The binder covers a largely helical surface of a putative lipoprotein from Desulfobacteraceae. One target helix runs through the site, with basic residues toward both ends and exposed leucine and isoleucine side chains between them. The loop that follows it and parts of neighbouring helices form the edges.

Target sequence, possibly one domain of the protein: MNQVINLLKALTEKLYKKNPSELQKIEGRTIESSIDRIFKCPSYEKHKELDFKDSTDAILLGFEPEFKGDRIFAMMYGLYTMIHKSYNNKCELFMLDYLNEQNLYNSARNIEIFVWRLKTRHMTNGRLVILTNSFEDDVKNLSYERIFGKLISLQDTMALIVAGRSGRVIKEVIQIAGMTFFPISI

Starting design, a minibinder of 92 residues: DLDFLERFLLDEERFRRLFRNPEIRRLFRRYPSFRRLVRAIFREVREQARRRGPSFAGSPELRRYARVLYRNARAFLDDEDDFRLFLRLVRQ

A model of the two together, with the target as the first chain:
Amino acid sequence: MNQVINLLKALTEKLYKKNPSELQKIEGRTIESSIDRIFKCPSYEKHKELDFKDSTDAILLGFEPEFKGDRIFAMMYGLYTMIHKSYNNKCELFMLDYLNEQNLYNSARNIEIFVWRLKTRHMTNGRLVILTNSFEDDVKNLSYERIFGKLISLQDTMALIVAGRSGRVIKEVIQIAGMTFFPISI
Amino acid sequence: DLDFLERFLLDEERFRRLFRNPEIRRLFRRYPSFRRLVRAIFREVREQARRRGPSFAGSPELRRYARVLYRNARAFLDDEDDFRLFLRLVRQ
């Protein structure tokens, strides 16, 4: 849980540094204050600026061309709340017996879908919705892939452990190009 | 092909020998998160092998553990030489 949150915070910082205009949409916000607003526990505020959306709905809102708010906030709040739901919204995890292995598995697939959307979704002017890769920042480009790989791997590892202890079978998603368009509900 | 990872995960003596290997010890000092993930996966595989008996070998569940171990190695061993070293020593 802590390692997942630290990776998400690192990703948020990298995204804001690459896309500073998103942070500037709200006066007085810093990267640190935005991270604090995203990663609250045990309760997280619902946000009017996201039309009170969270999880996969907030992720999708961040990709809508007409969305006027901070897209990184929408996307990262969405990722965090989705992953937090996969841990039953618990801030501290003492027991694995109450976790749903399918939600953990689906969250990993949704991170894969998020990565695909980052690479493919464009504004009406032809520019990417969010810039993650830049030839000027080759080290940071490699770091994005490593962060996503670690996030996916951590969620998949937890899903397998929980499924093994519960005896339940994970329903796997066959990843075909047409099936990566929309996140799986959690 | 992940068959060697499945055989590795089922072979407790091979696992113990690997952890005594000086090159693996150096690798795990460099990548402590990967070391923890390898131990967690192996522990869970051992438990499932005990609970399910011989039918666990060759099962889709064991293959999923092997696949996740491979992805953990790819994700957490940042140096390509370290990744290839880990796989080579596991294959032995």

All structures and binding effects here are computed estimates that await experimental confirmation.

The starting binder meets the target mainly through its helices 4 and 5. Helix 4 runs from Ser33, beside target Gln3, to Gln48 and Arg51, at target Gly164. Helix 5 runs the other way, from Arg64, beside target Leu160 and Glu172, to Phe76, on target Lys150 and Leu154. Each candidate is made from the current lead, the best design so far, and compared with it.

## Candidate 1: D78E

As a variant of the starting design, D78E is a stronger predicted binder of the target. Asp78, in the binder loop after helix 5, forms salt bridges with target Arg146 and Lys150. Glutamate keeps the charge and adds a methylene, retaining the bridge to Lys150 while resting against Arg146. The extra reach may suit this basic patch, although the contacts show no obvious reason for the gain. D78E is carried forward.

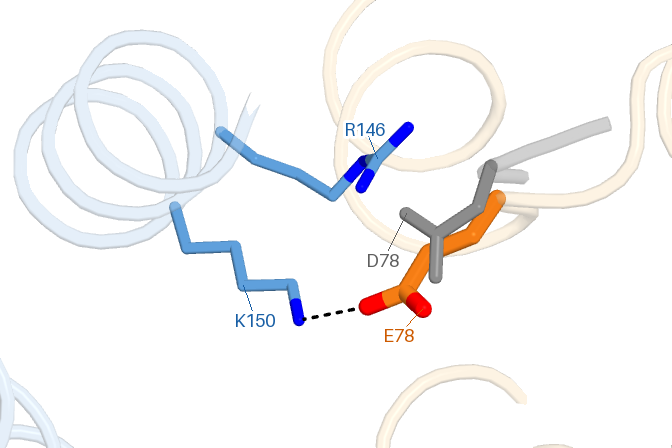
D78E beside target Arg146 and Lys150, with the old side chain in gray, the new one in orange and target residues in blue. In every panel, a dashed line is a polar contact in that particular model; a bond that most other predictions lack is treated as absent in the text.

## Candidate 2: R64V

According to the prediction, R64V makes the binder far worse at holding the target. Arg64, on binder helix 5, lies against target Leu160 and pairs its charge with target Glu172. With valine, no reliable bound arrangement emerges. This short, branched side chain probably cannot span the same surface, and it has no polar tip. The current lead is unchanged.

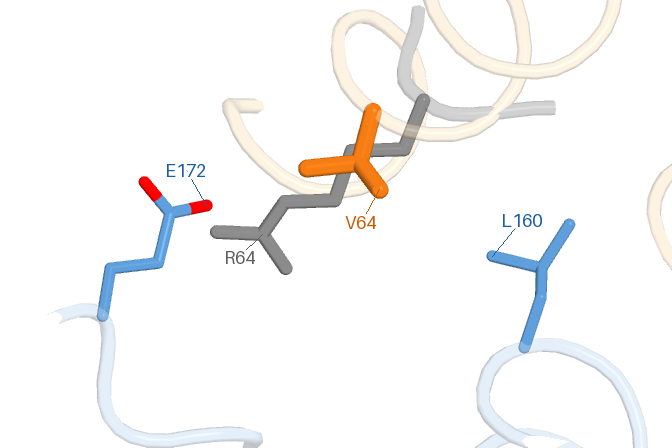
R64V with target Leu160 and Glu172.

## Candidate 3: E44D/Q48S/N72A

On this prediction, E44D/Q48S/N72A would make binding much weaker. On binder helix 4, Glu44 touches target Ile161, and Gln48 lies over target Gly164 and hydrogen bonds to its backbone. On helix 5, Asn72 hydrogen bonds to target Thr157. All three mutations shorten a side chain, which may loosen both helices at once. The modelled complex is too uncertain to inspect, and the loss cannot be assigned to any one mutation. None is kept.

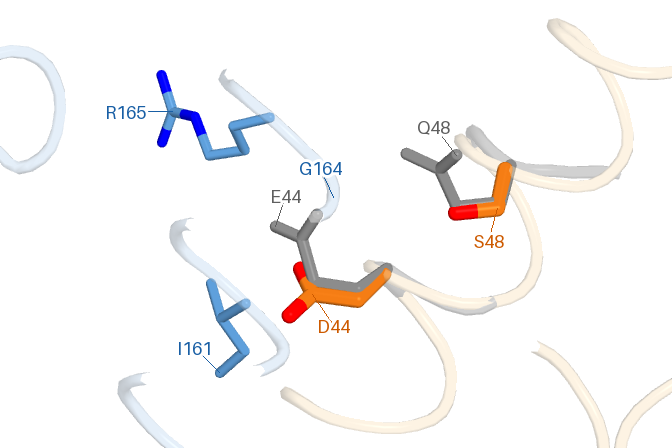
E44D and Q48S laid onto the current lead's pose, with target Ile161, Gly164 and Arg165.

## Candidate 4: R71W

The likely effect of R71W is that predicted binding gets much weaker. Arg71, on binder helix 5, sits near the like charge of target Arg109 but forms salt bridges with target Glu112 and Asp156. Tryptophan would remove the repulsion along with both bridges, and the candidate has no convincing placement on the target. A bulky neutral ring seems a poor match for this charged patch. Arg71 stays.

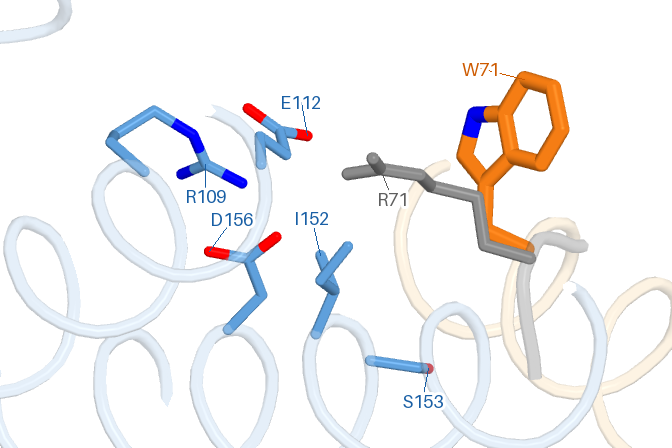
R71W among target Arg109, Glu112, Ile152, Ser153 and Asp156.

## Candidate 5: S33D

As a variant of the current lead, S33D is predicted to be a stronger binder. Ser33, on binder helix 4, hydrogen bonds to target Gln3. Aspartate keeps that bond and also packs against the glutamine. Its carboxylate is a good hydrogen bond acceptor, and the somewhat larger side chain plausibly fits this edge of the site more closely. S33D joins D78E in the current lead.

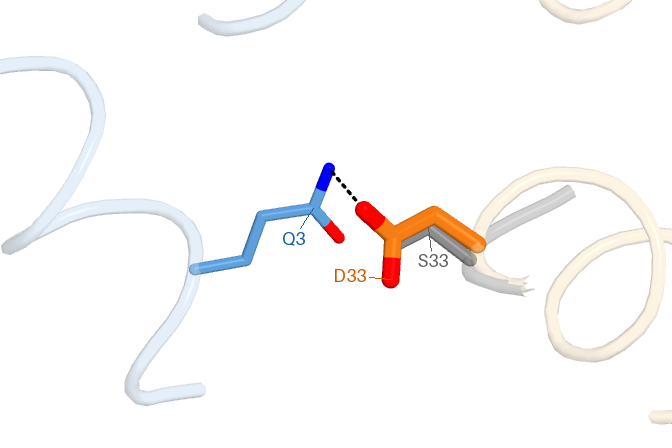
S33D next to target Gln3.

## Candidate 6: F76V

According to the prediction, F76V leaves the binder much less able to hold the target. Phe76, late in binder helix 5, rests on target Lys150 and Leu154, where the lysine's hydrocarbon stem and the leucine offer a nonpolar surface. The valine candidate cannot be placed with confidence. Valine is also hydrophobic, so the loss suggests that the size or flat shape of the ring matters. The mutation is dropped.

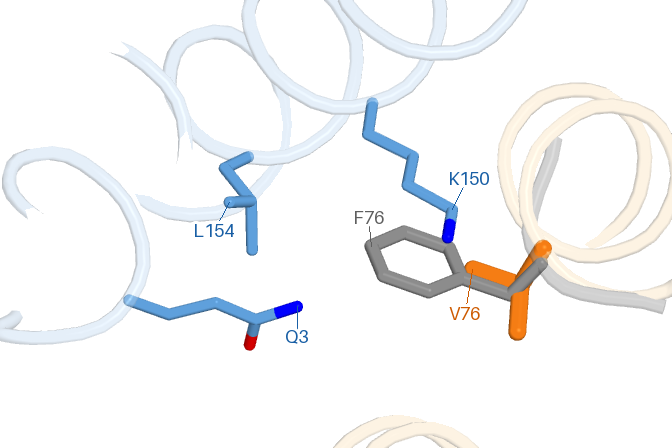
F76V laid onto the current lead's pose, with target Gln3, Lys150 and Leu154.

## Candidate 7: E44W

On this prediction, E44W would weaken binding greatly. Binder Glu44 lies against target Ile161 and Arg165 and forms a salt bridge with the arginine. Tryptophan removes the charge and adds a large, rigid ring, and the model settles on no trustworthy complex. Crowding between binder helix 4 and the target helix is a plausible cause, though this candidate alone cannot separate size from charge. The current lead stands.

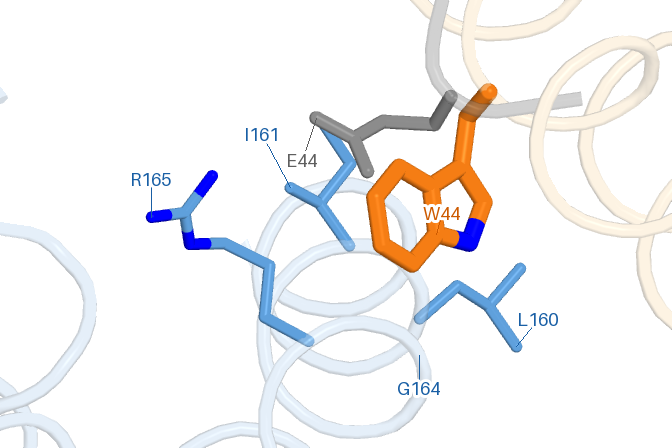
E44W with target Leu160, Ile161, Gly164 and Arg165.

## Candidate 8: V68E

The likely effect of V68E is that computed binding stays about the same. Val68, in the middle of binder helix 5, touches target Thr157 and Leu160. Glutamate keeps the Leu160 contact, loses the one with Thr157 and brings its charge near target Asp156. Its flexible stem may supply enough packing to make the like charges tolerable. With no clear gain, Val68 is retained.

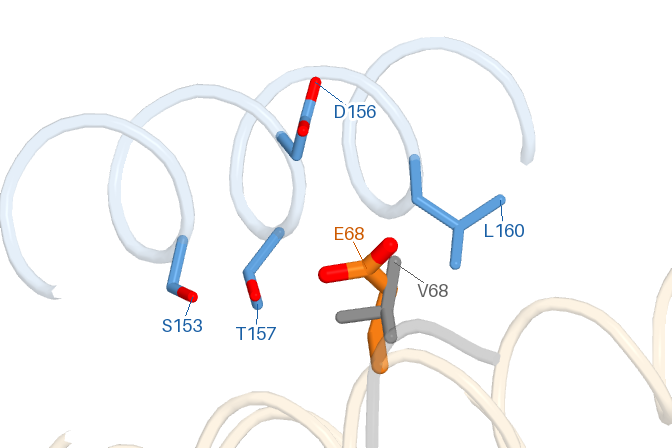
V68E with target Ser153, Asp156, Thr157 and Leu160.

## Candidate 9: R64M

As a variant of the current lead, R64M is a far weaker predicted binder. Methionine could in principle imitate the stem of binder Arg64 on target Leu160, but it cannot replace the salt bridge to target Glu172. The binding mode becomes uncertain, as it does with valine, suggesting that length and hydrophobicity are not enough without a polar end group. R64M is not kept.

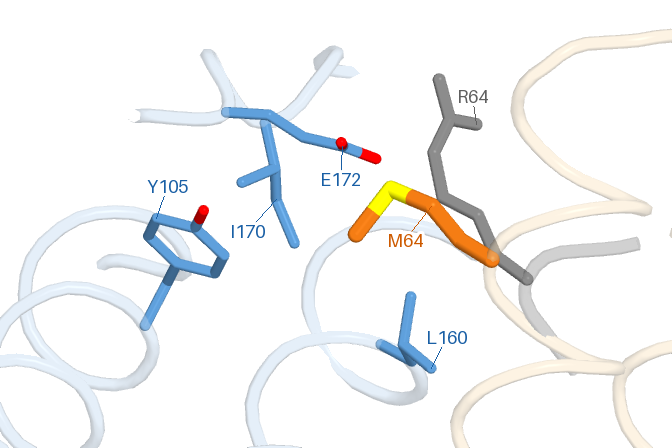
R64M with target Tyr105, Leu160, Ile170 and Glu172.

## Candidate 10: F76E

According to the prediction, F76E makes the binder far worse at holding the target. A carboxylate replaces the binder ring that covers target Lys150 and Leu154. Pairing with the lysine is conceivable, but no dependable complex appears. Taken with F76V, this points to a need for broad nonpolar contact that an opposite charge does not meet. Phe76 stays.

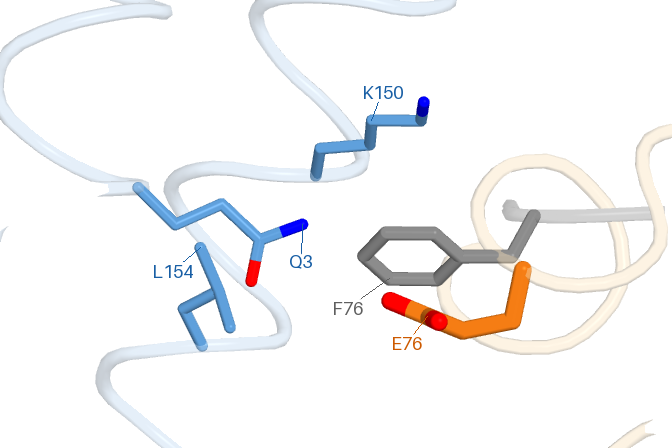
F76E with target Gln3, Lys150 and Leu154.

## Candidate 11: R64V

On this prediction, R64V, now in a design that also carries S33D, would again make binding much weaker. Binder Arg64 still contacts target Leu160 and Glu172 in the current lead, and valine again leaves the binder without a well-defined position. The gain at the other end of the interface apparently cannot compensate, and the mutation is dropped.

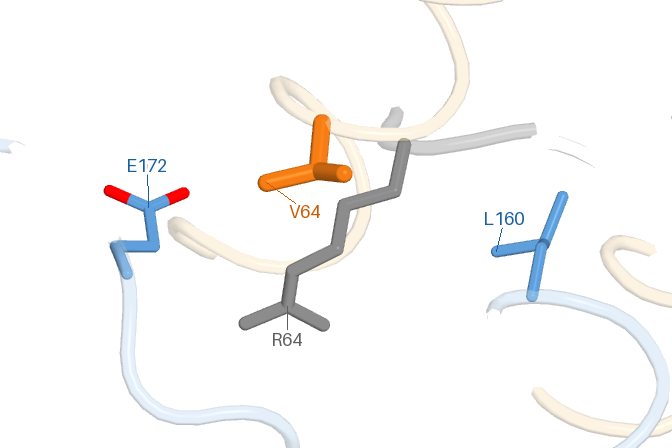
R64V beside target Leu160 and Glu172.

## Candidate 12: E44S

The likely effect of E44S is that modelled binding gets stronger. Binder position 44 gives up its packing on target Ile161 and Arg165 and its salt bridge to the latter, and serine instead hydrogen bonds to the backbone of target Leu160. Elsewhere on helix 4, binder Leu37, Ala40 and Arg51 gain contact with target Thr157, Ile161 and Gly167, respectively. Hydrogen bonds are lost from binder Gln48 to the target Gly164 backbone and from binder Asn72 to target Ser153.

A small side chain may let the helices settle together, which would also fit the result with tryptophan. The salt bridge appears dispensable. E44S is carried forward with S33D and D78E.

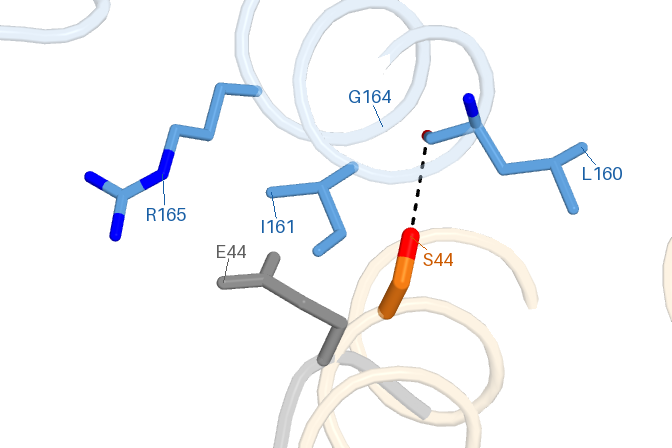
E44S with target Leu160, Ile161, Gly164 and Arg165.

## Candidate 13: L37R/R71H/F76L

As a variant of the current lead, L37R/R71H/F76L is expected to be a far weaker binder. Binder Leu37, which touches target Leu154 and Thr157, becomes charged. Binder Arg71, bridged to target Glu112 and Asp156, becomes a shorter, mostly neutral histidine. Binder Phe76 loses the ring that lies on target Lys150 and Leu154. The resulting complex is too doubtful to show new contacts. Earlier results make positions 71 and 76 reasonable suspects, but no mutation is isolated here, and all three are discarded.

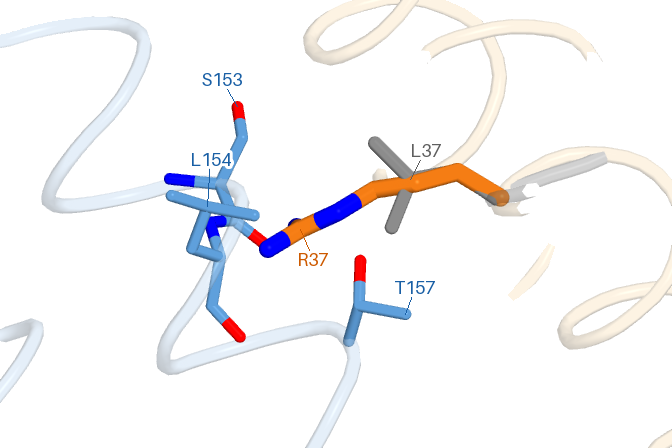
L37R laid onto the current lead's pose, with target Ser153, Leu154 and Thr157.

## Candidate 14: L37K/E47R/R64Y

According to the prediction, L37K/E47R/R64Y makes the binder better at holding the target. On binder helix 4, Lys37 only grazes target Gln3, Leu154 and Thr157, where leucine packs on the last two. Glu47 hardly reaches target Gly164 and Arg165, whereas Arg47 rests on the glycine, though close to the like charge of Arg165.

On helix 5, Tyr64 loses arginine's salt bridge but still touches target Leu160 and Glu172. It adds packing on target Tyr105 and Asp156 and a hydrogen bond to the aspartate. Tyrosine and arginine both combine a large contact surface with a hydrogen bonding tip, which may be what valine and methionine lack.

Elsewhere, binder Gln48 and Arg52 gain hydrogen bonds to the target backbone at Ala163 and Gly167. Binder Tyr65 loses its bond to the target Leu160 backbone, binder Val68 leaves target Thr157, and the backbone of binder Arg74 no longer bonds to target Arg146. The gain belongs to the three mutations as a set, and all enter the current lead.

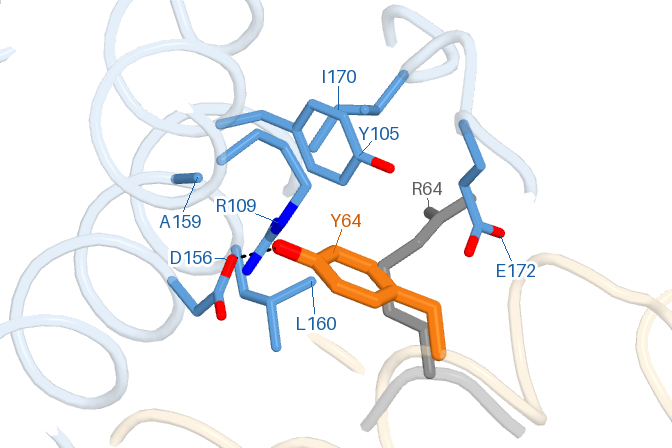
R64Y among target Tyr105, Arg109, Asp156, Ala159, Leu160, Ile170 and Glu172.

## Candidate 15: V68H

On this prediction, V68H would make binding much weaker. Binder Val68 now sits against target Asp156 and Leu160, and with histidine no credible bound structure is found. Since an earlier lead tolerates glutamate here, the rigid ring is a likelier problem than polarity, although the surroundings have changed in the meantime. Val68 stays.

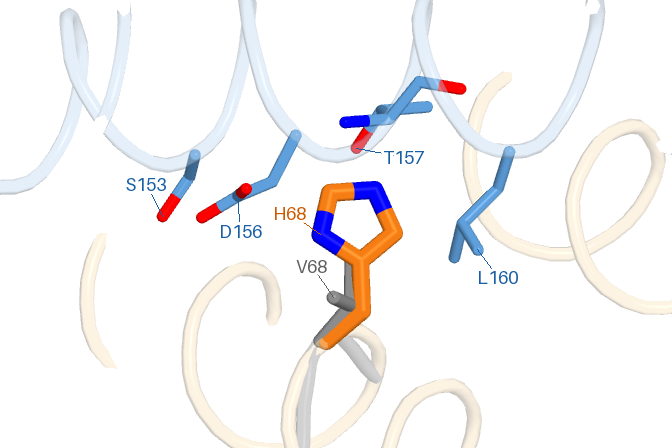
V68H laid onto the current lead's pose, with target Ser153, Asp156, Thr157 and Leu160.

## Candidate 16: Y65N

The likely effect of Y65N is that predicted binding gets weaker. At this position on binder helix 5, tyrosine and asparagine both touch target Leu160, so the direct contact does not explain the loss. Binder Gln48, however, loses its hydrogen bond to the target Ala163 backbone and its packing on target Gly164. Binder Glu61 gains contact with target Val169, and binder Arg47 is no longer close to target Arg165, but these changes apparently do not compensate. The tyrosine may help position helix 4, and it is retained.

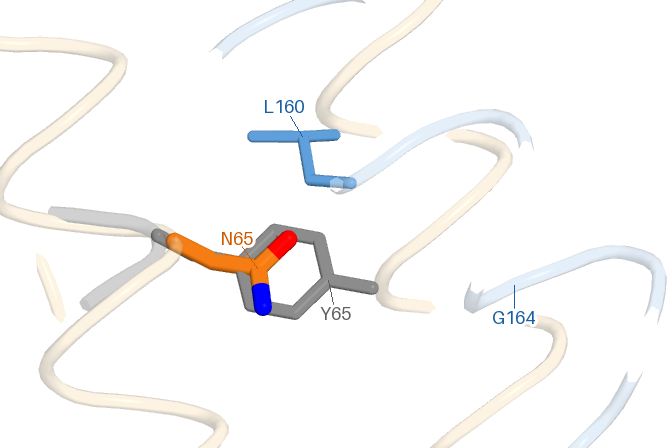
Y65N with target Leu160 and Gly164.

## The final design

The best design is candidate 14, which carries S33D/L37K/E44S/E47R/R64Y/D78E. It is predicted to bind far better than the starting design, and its interface is modelled with confidence.

Final sequence: DLDFLERFLLDEERFRRLFRNPEIRRLFRRYPDFRRKVRAIFRSVRRQARRRGPSFAGSPELRYYARVLYRNARAFLEDEDDFRLFLRLVRQ

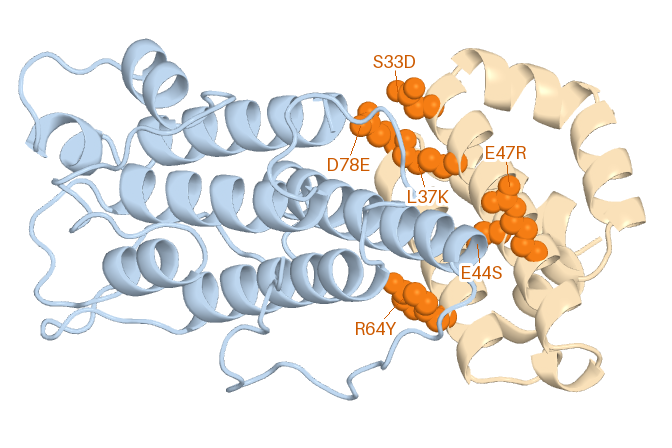
The whole final complex, with the target in pale blue, the binder in pale orange and side chains that differ from the start as orange spheres.

## What this target wants from a binder

The predictions favor a binder whose helix 5 holds the target at positions 64, 71 and 76. Position 64 suits a large side chain with a polar tip beside target Leu160 and Glu172: arginine, or tyrosine as seen together with L37K/E47R. Position 71 favors arginine within reach of target Glu112, and position 76 favors phenylalanine over target Lys150 and Leu154. Between them, binder Tyr65 and a compact Val68 cover target Leu160.

On binder helix 4, the predictions favor a small serine at 44, bonded to the target backbone, and aspartate at 33, facing target Gln3. Long polar side chains at 48, 51 and 52 reach the backbone where the target helix ends, though none is tested alone. In the binder loop, glutamate at 78 is preferred to aspartate beside target Lys150.

The choices to avoid, on these predictions, are purely nonpolar residues at binder position 64, tryptophan at 44 or 71, histidine at 68, and loss of the aromatic ring at 65 or 76. Shape seems to matter alongside charge, since several favored candidates give up a salt bridge while gaining packing or hydrogen bonds.